Interviewer: The target is an XRE-family HTH domain DNA-binding transcriptional regulator from an unclassified Butyrivibrio, possibly just one domain of it: MKIDYVEVGKRIREFREKLDLTQEDLAFAIGTSAAYVSEMERAVKKPSLEKLYEMGEVLGVTVNDFIYPAAINDSIIAGLKSGLLKRISRYTLDEQSILLDNLDSIVNIVSTK

The starting antibody Fv, numbered sequentially along its heavy (H:) and light (L:) chains, is: VH: EVQLVESGGGLVQPGGSLRLSCAASGFISSEKYWHWVRQAPGKGLEWVASINDDGDDTSYADSVKGRFTISADTSKNTAYLQMNSLRAEDTAVYYCARDAGFYFLYWGQGTLVTVSS VL: DIQMTQSPSSLSASVGDRVTITCRASQSTSKLTAWYQQKPGKAPKLLIYSLGNLASGVPSRFSGSRSGTDFTLTISSLQPEDFATYYCQQVRSRRITFGQGTKVEIK

Here is the predicted structure of the unmutated complex.
Amino acid sequence: MKIDYVEVGKRIREFREKLDLTQEDLAFAIGTSAAYVSEMERAVKKPSLEKLYEMGEVLGVTVNDFIYPAAINDSIIAGLKSGLLKRISRYTLDEQSILLDNLDSIVNIVSTK
Amino acid sequence: EVQLVESGGGLVQPGGSLRLSCAASGFISSEKYWHWVRQAPGKGLEWVASINDDGDDTSYADSVKGRFTISADTSKNTAYLQMNSLRAEDTAVYYCARDAGFYFLYWGQGTLVTVSS
Amino acid sequence: DIQMTQSPSSLSASVGDRVTITCRASQSTSKLTAWYQQKPGKAPKLLIYSLGNLASGVPSRFSGSRSGTDFTLTISSLQPEDFATYYCQQVRSRRITFGQGTKVEIK
């Protein structure tokens, strides 16, 4: 099993852009050049484990968030990923969609109480 | 325990020079940059300069560019600020700081620089 | 450079009050901000970093939030040790900018 560094690079870019960081900003935060960040995002260079860890600390994600497939590692439900995601996965995609459509309503009710 | 100690502050005439030092102890190797931040009496914080541990990545505030030079000596775990062509508006307490991923977790106690006739 | 404008510049409050300090960026910047506390004669101390995370040893009465270009520090119930000056910080294009500070004084 091999790490897909094209996907790693895409995830670095996605997490960085969600925080409105430029490549230069991320490079500054981890002590490297904007060119190196660009090369990692484009899979021209492979980031070391140390660099992935450092980027994760800045971006508020883990090394696993960079290297696992997006379907397994989807952080959109990060605040709800305790046991709930595993319980939902037992259902069909249509059933999962209905459950997720209602999840915000349940969370809102619990949060206001 | 992580400590930063600044030294080299004092009284100097306009146009003069001073060299500040910041010695670190107890550090873990995750920090990437040294920073100098100054505070004029009764005023807010102003970032001055930054350098990485390798010494090849520097940045300066516009107010000091061309007059101040930041440097680092990793073997001594020390950063320096060479201040030339000093002006009255450079009067401040100068703090050394180490980052922890964009944020200044470690600060020294500061050294006072007074530029006055 | 991006300017960070804090409001208010100073405030007077009593122990137990809820205090809110706002920092507004002059233009779009990253979502990563920091807040510092400084007491007279002391170096600044990191309170809040990144996405509103508390620095080690910082009490939970401190919180940070963001709405658009506005960044907010909240102290839910002011304590005697919280009377100090507070600064926000941002970083863009290798340049670091602090807000001008907000002095929190005892009423």

Designer: All structures and binding effects here are computed rather than measured, and could be mistaken.

Interviewer: Does H:Gly101Asp reduce the binder's affinity for the target?

Designer: Yes, predicted affinity falls sharply. In CDR-H3, H:Gly101 only grazes the target's Ala29, and with aspartate the complex cannot be placed reliably. The target's Glu54 and Glu57 lie nearby, so charge repulsion is a plausible cause. The starting design remains the incumbent, our best so far.

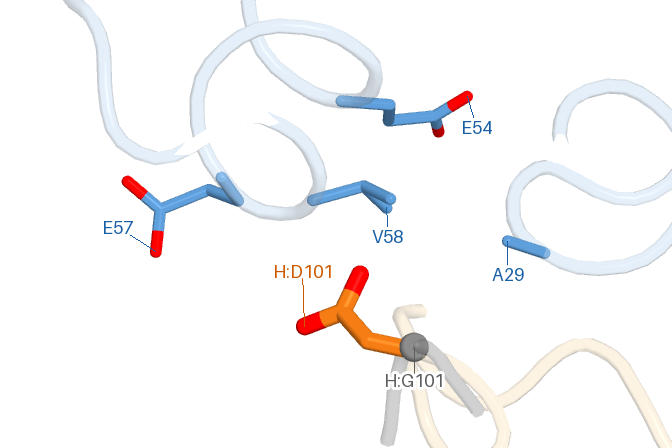
H:Gly101Asp overlaid on the earlier pose near target Ala29, Glu54, Glu57 and Val58, with the old side chain gray, the new orange and target residues blue. These views use one predicted model apiece and draw its polar contacts as dashes; only those that persist from model to model count as bonds in the text.

Interviewer: What verdict would you give L:Ser30Asn for binding the target?

Designer: Very unfavourable; predicted binding drops steeply. L:Ser30, in CDR-L1, rests against target Leu21. The asparagine variant has no dependable pose, and that contact doesn't explain why so modest a change costs so much. Serine stays.

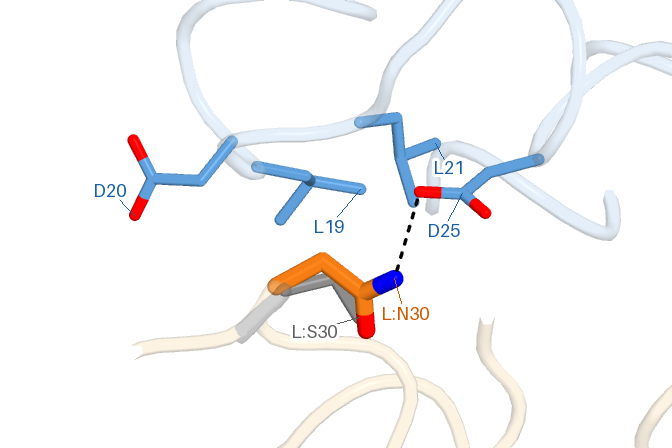
L:Ser30Asn beside target Leu19, Asp20, Leu21 and Asp25.

Interviewer: If we introduced H:Ser50Phe + L:Leu32Ser + L:Ser50Tyr, should we expect the binder to improve?

Designer: No, expect a decline. Both new rings make fuller contact than the serines did: H:Phe50 in CDR-H2 with target Phe28, and L:Tyr50 in CDR-L2 with target Val58, including a hydrogen bond to its backbone. But L:Leu32 in CDR-L1 covered target Leu19 and Leu21, whereas serine only brushes Leu21. L:Leu51 also leaves target Leu19. Uncovering that hydrophobic patch may outweigh the gains, though the mutations aren't separated. None is kept.

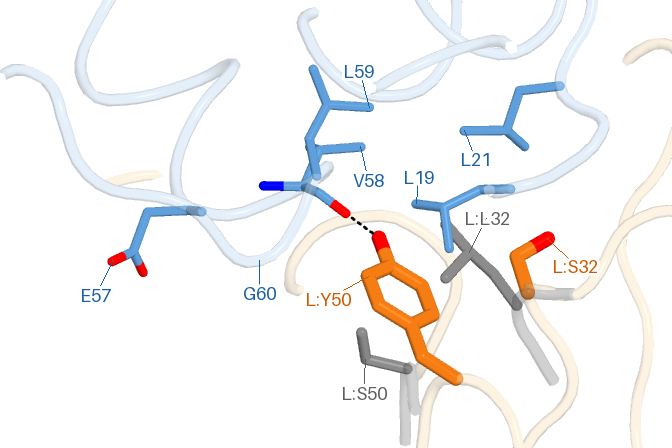
L:Leu32Ser and L:Ser50Tyr with target Leu19, Leu21, Glu57 and Val58.

Interviewer: Does H:Gly101Tyr weaken binding?

Designer: No, predicted affinity increases. Where glycine hardly reached target Ala29, tyrosine lies against Ala29, Glu54, Glu57 and Val58, although H:Phe102 loses touch with target Asp25. The ring probably fills vacant space along the target's helices without bringing the negative charge that aspartate did. This becomes the incumbent.

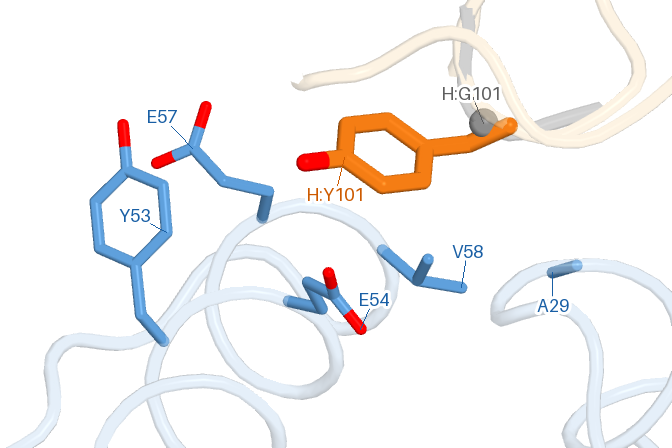
H:Gly101Tyr among target Ala29, Tyr53, Glu54, Glu57 and Val58.

Interviewer: What is your verdict on L:Val91His?

Designer: Strongly unfavourable; modelled binding goes far down. Valine and histidine both meet target Phe28 from CDR-L3, so the contacts alone don't explain it. A larger, polar ring may suit that aromatic neighbour less well than a compact hydrocarbon does. Valine stays.

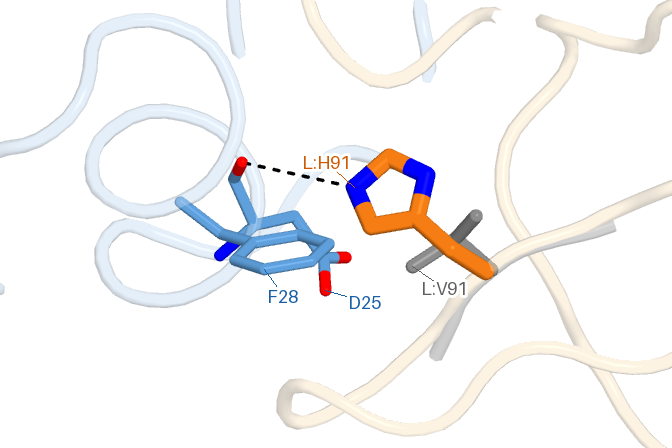
L:Val91His near target Asp25 and Phe28, with the old binder overlaid on the new pose.

Interviewer: Should we expect H:Phe102Leu to improve the binder?

Designer: Yes, improvement is expected. Leucine keeps this CDR-H3 position's contacts with target Phe28 and Ala29, while H:Tyr101 slips off target Ala29 and L:Arg92 fits less closely against target Asp25. No new contact accounts for the gain; perhaps the smaller side chain fits more comfortably. The incumbent now carries H:Tyr101 and H:Leu102.

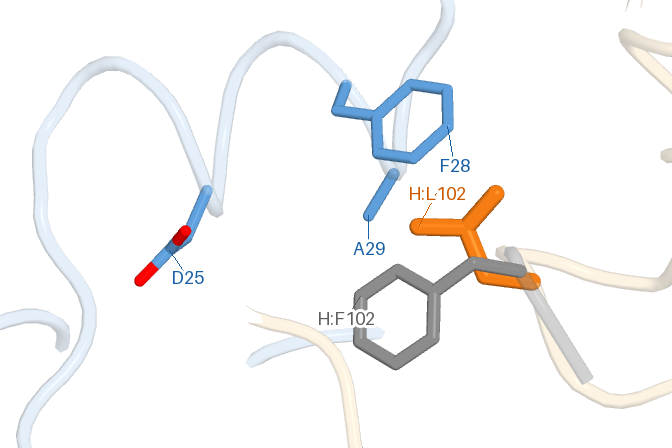
H:Phe102Leu with target Asp25, Phe28 and Ala29.

Interviewer: Does H:Tyr101Glu reduce affinity?

Designer: Yes, predicted affinity collapses. The tyrosine lay along target Glu54, Glu57 and Val58, and glutamate leaves no trustworthy pose. As with aspartate, putting an acid beside the target's glutamates probably causes repulsion, and here the ring's surface is sacrificed too. Tyrosine stays.

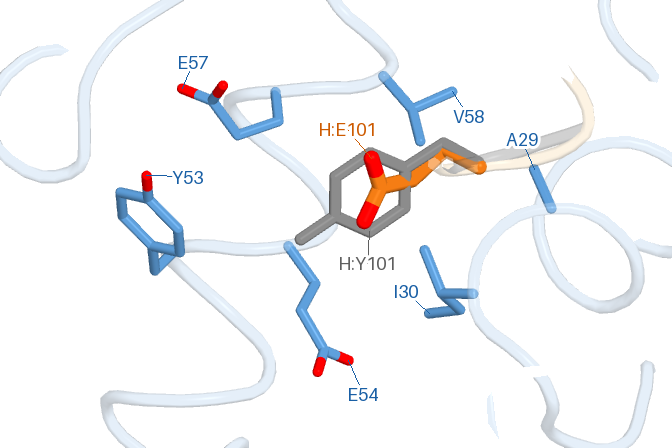
H:Tyr101Glu overlaid on the earlier pose near target Ala29, Glu54, Glu57 and Val58.

Interviewer: How would you judge H:Tyr101Trp + L:Ser50Glu + L:Ser93Leu?

Designer: Very unfavourable; computed binding drops heavily, and the pose becomes uncertain. In the incumbent, H:Tyr101 covers target Glu54, Glu57 and Val58, L:Ser50 skims Val58, and L:Ser93 in CDR-L3 makes a backbone hydrogen bond to target Asp25. Tryptophan could be too bulky, glutamate could be repelled by the acidic helix, or leucine could suit its polar surroundings poorly. We can't tell which, and keep none.

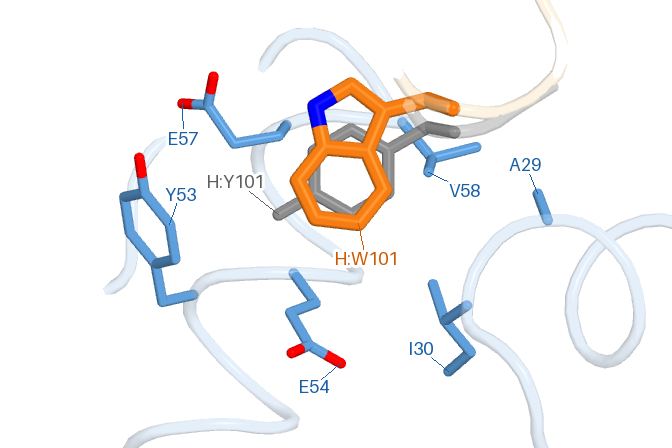
H:Tyr101Trp with target Ala29, Tyr53, Glu54, Glu57 and Val58.

Interviewer: If we introduced L:Arg92Lys, should we expect an improvement?

Designer: No, expect a large decline. From CDR-L3, arginine forms a salt bridge with target Asp25 and a hydrogen bond to the backbone of target Asp20. Lysine retains only the bridge. That suggests charge alone is insufficient: arginine's broad guanidinium group can serve both partners at once. It stays.

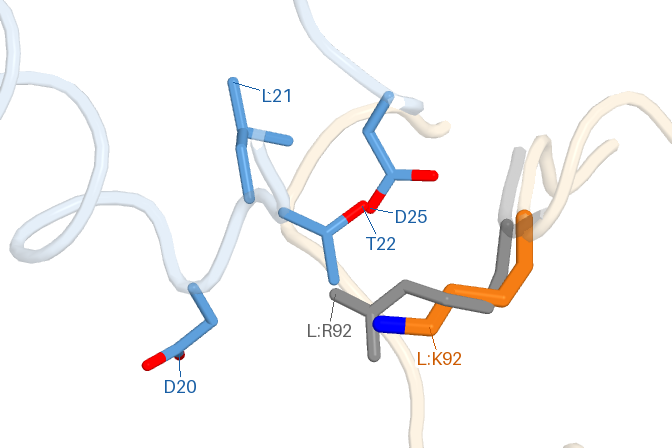
L:Arg92Lys with target Asp20, Leu21, Thr22 and Asp25.

Interviewer: Does H:Leu102Tyr + L:Arg92Tyr + L:Ser93Tyr lower affinity?

Designer: Yes, predicted affinity is far lower, with no convincing placement on the target. Bulky rings replace H:Leu102 against target Phe28 and Ala29, L:Arg92 at target Asp20 and Asp25, and L:Ser93 at Asp25. Losing the arginine is a reasonable suspect, given the lysine result, but crowding could contribute. The incumbent stands.

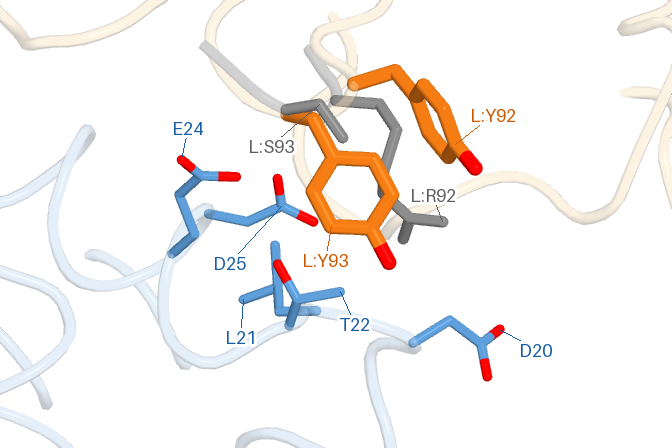
L:Arg92Tyr and L:Ser93Tyr overlaid on the earlier pose near target Asp20, Thr22, Glu24 and Asp25.

Interviewer: What verdict would you give H:Asp99Asn + L:Asn53Ile + L:Ser93Asp?

Designer: Favourable; predicted binding goes up. L:Asp93 keeps the backbone hydrogen bond to target Asp25, adds a hydrogen bond to target Thr22 and touches target Glu24, despite sitting near Asp25's like charge. Position H:99 in CDR-H3 goes from no stable contact to brushing target Phe28, while L:53 in CDR-L2 has no stable contact either way.

Elsewhere, H:His35 meets target Phe28, H:Tyr101 regains Ala29 and L:Leu32 gains Leu19. H:Tyr33 loses its Gly31 contact and its hydrogen bond to Phe28's backbone, and L:Arg66 loses a salt bridge to target Asp20. The Thr22 bond may help, but no mutation can take sole credit. All three enter the incumbent.

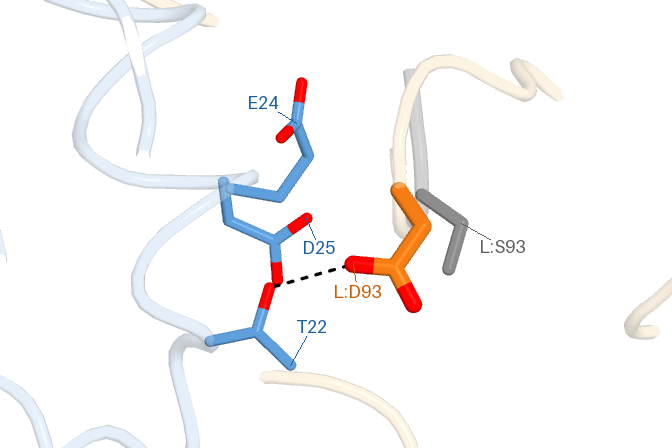
L:Ser93Asp with target Thr22, Glu24 and Asp25.

Interviewer: Should we expect H:Leu102Ile to make a better binder?

Designer: No, expect a steep decline. Isoleucine still touches target Phe28 and Ala29, but H:His35 loses Phe28 and L:Asp93 loses its bond to target Thr22. Unlike leucine and phenylalanine, isoleucine branches right beside the backbone, which may shift the loop and disturb its neighbours. Leucine stays.

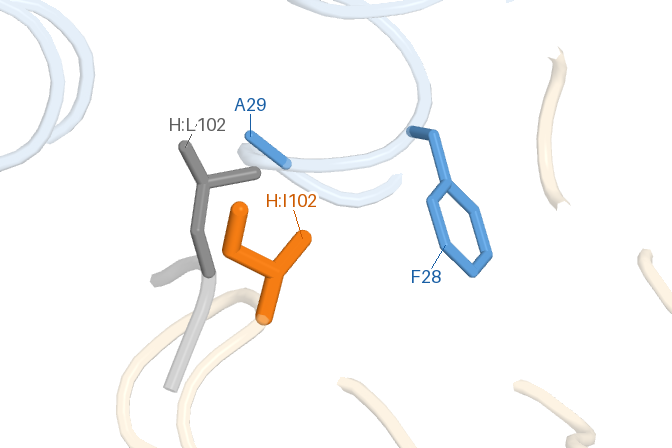
H:Leu102Ile at target Phe28 and Ala29, with the old binder overlaid on the new pose.

Interviewer: Does L:Thr29Asn + L:Leu32Arg + L:Arg94Ile reduce affinity?

Designer: Yes, modelled affinity falls greatly, and no reliable pose emerges. L:Thr29 in CDR-L1 only grazes target Asp20, but L:Leu32 sits against target Leu19, Leu21 and Val58, and L:Arg94 in CDR-L3 touches target Phe28 and forms a salt bridge with Glu24. Putting charge into a hydrophobic patch while removing that bridge could hurt on both fronts, though neither effect is isolated. None is kept.

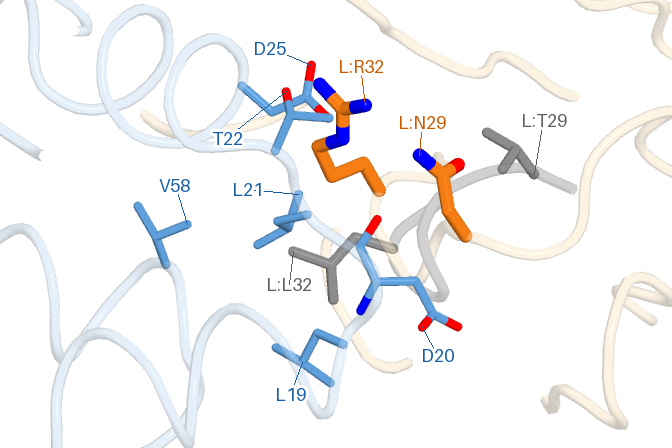
L:Thr29Asn and L:Leu32Arg overlaid on the earlier pose near target Leu19, Asp20, Leu21 and Val58.

Interviewer: How would you judge L:Ser30Asn on the present incumbent?

Designer: Neutral; predicted binding is about flat. Asparagine keeps serine's contact with target Leu21 and adds a hydrogen bond to target Asp25, while L:Arg92 loses contact with target Thr22. This mutation was very costly in the starting design, so its effect seems to depend on the surrounding sequence. Serine stays.

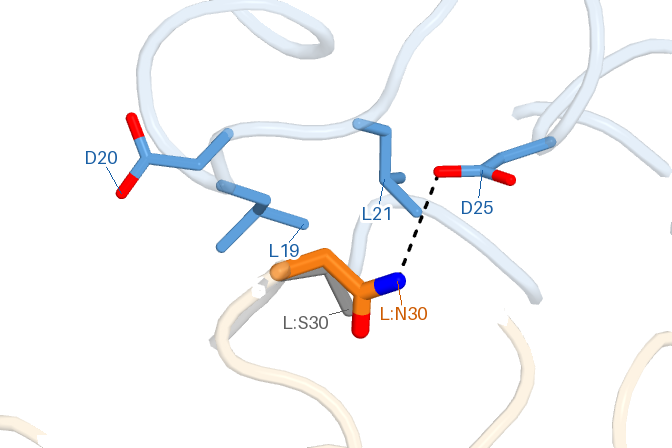
L:Ser30Asn with target Leu19, Asp20, Leu21 and Asp25.

Interviewer: If we introduced H:Tyr33Met, should we expect the binder to improve?

Designer: No, expect a large decline. Methionine still reaches target Phe28 from CDR-H1, but its surroundings rearrange. H:Lys32 leaves target Gly31 and H:His35 leaves Phe28, while H:Ser50 gains Phe28 and H:Asn52 bonds to Gly31's backbone. A rigid aromatic ring probably braces this edge better than a flexible chain. Tyrosine stays.

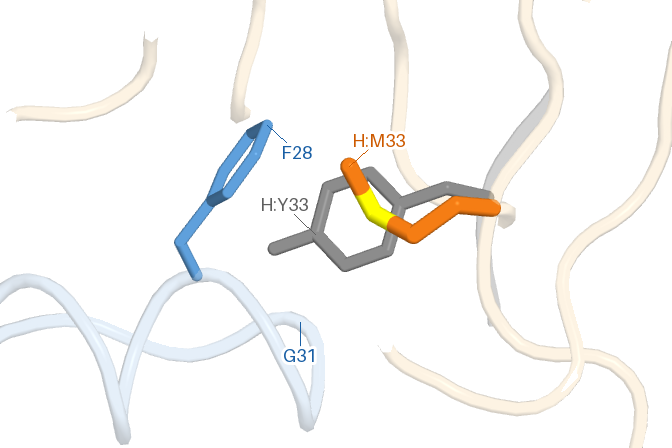
H:Tyr33Met near target Phe28 and Gly31, with the old binder overlaid on the new pose.

Interviewer: Does L:Arg94Lys reduce affinity?

Designer: No, predicted affinity is about steady. Lysine preserves both the contact with target Phe28 and the salt bridge to target Glu24. A long, positive side chain seems sufficient here, unlike at L:92, where arginine also bonds to the target's backbone. With no clear gain, the incumbent is unchanged.

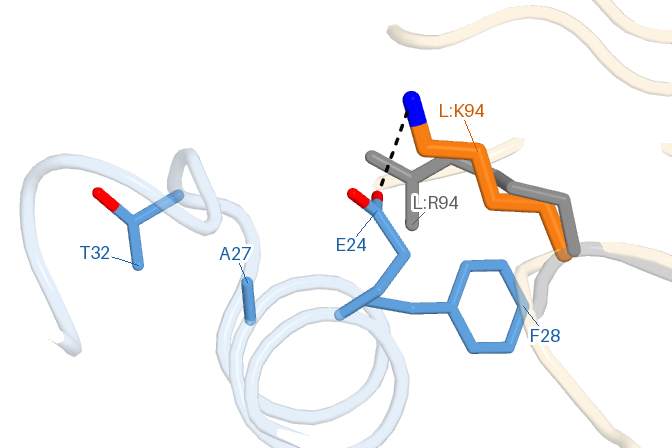
L:Arg94Lys with target Glu24, Ala27, Phe28 and Thr32.

Interviewer: What verdict would you give H:Leu102Phe + L:Asp93Asn + L:Arg94Gly?

Designer: Unfavourable; predicted binding goes down. H:Phe102 reaches beyond target Phe28 and Ala29 to Leu21, Asp25 and Val58. L:Asn93 keeps aspartate's hydrogen bonds without the like charge. But L:Gly94 gives up the salt bridge to target Glu24 and hardly reaches Phe28. That loss may matter, as may the return to phenylalanine, which leucine outperformed earlier. None is carried forward.

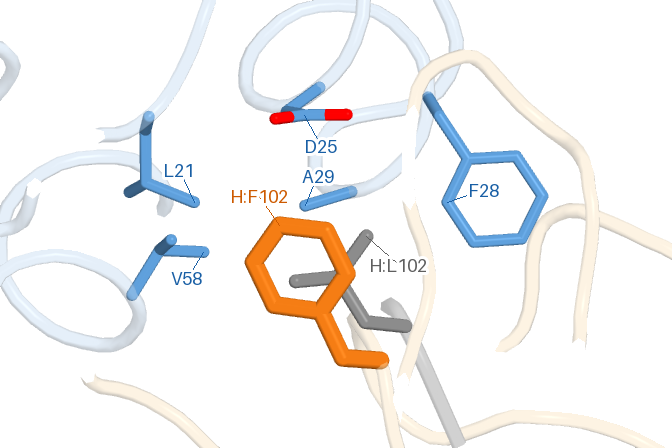
H:Leu102Phe with target Leu21, Asp25, Phe28, Ala29 and Val58.

Interviewer: Should we expect L:Lys31Asn + L:Val91Asn + L:Asp93His to improve the binder?

Designer: No, expect a large decline, with the pose left in doubt. In the incumbent, L:Lys31 in CDR-L1 hydrogen-bonds to the backbones of target Lys18 and Leu19, L:Val91 sits against target Phe28, and L:Asp93 bonds to target Thr22 and Asp25. A polar group at L:91 may be unwelcome, as histidine suggested, but any of these mutations could be responsible. The incumbent stands.

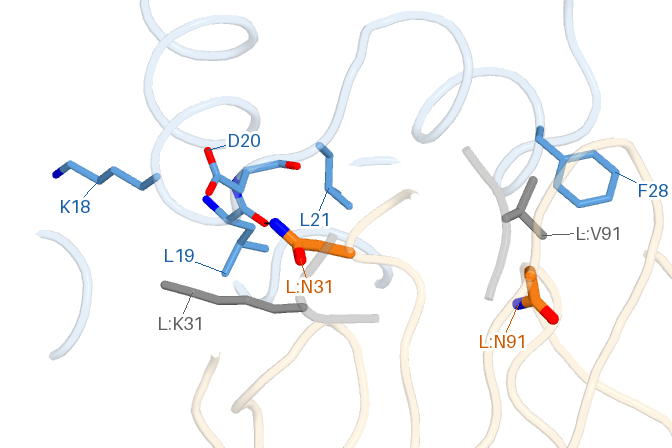
L:Lys31Asn and L:Val91Asn with target Lys18, Leu19, Leu21 and Phe28.

Interviewer: Which design is best overall?

Designer: The one carrying H:Asp99Asn + H:Gly101Tyr + H:Phe102Leu + L:Asn53Ile + L:Ser93Asp. It is predicted to bind far better than the start, with a confidently modelled interface: VH: EVQLVESGGGLVQPGGSLRLSCAASGFISSEKYWHWVRQAPGKGLEWVASINDDGDDTSYADSVKGRFTISADTSKNTAYLQMNSLRAEDTAVYYCARNAYLYFLYWGQGTLVTVSS VL: DIQMTQSPSSLSASVGDRVTITCRASQSTSKLTAWYQQKPGKAPKLLIYSLGILASGVPSRFSGSRSGTDFTLTISSLQPEDFATYYCQQVRDRRITFGQGTKVEIK

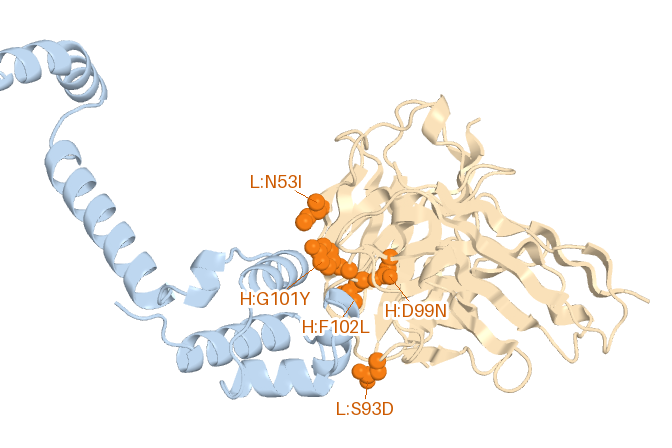
The whole final complex, with the target pale blue, the binder pale orange and side chains that differ from the start as orange spheres.

Interviewer: What does this target want from a binder?

Designer: The predictions favour a closely fitted hydrophobic centre around the target's Phe28 and Ala29, with aromatic H:Tyr33, compact L:Val91 and leucine at H:102, supported by H:His35. They favour an uncharged ring, H:Tyr101, along target Glu54, Glu57 and Val58. Hydrophobic L:Leu32 over target Leu19 and Leu21 also looks useful, though it only changes alongside other mutations.

Around that centre, they favour arginine specifically at L:92 for target Asp20 and Asp25, and arginine or lysine at L:94 for Glu24. Less certainly, they favour a small hydrogen-bonding side chain at L:93 for Thr22. L:Lys31 holds the target's backbone at Lys18 and Leu19, and H:Lys32 pairs with Glu54.

They argue against acids at H:101, histidine at L:91, methionine at H:33 and isoleucine at H:102. Even a conservative swap that keeps its main contact can be predicted to bind far worse, so shape and secondary hydrogen bonds deserve as much attention as charge.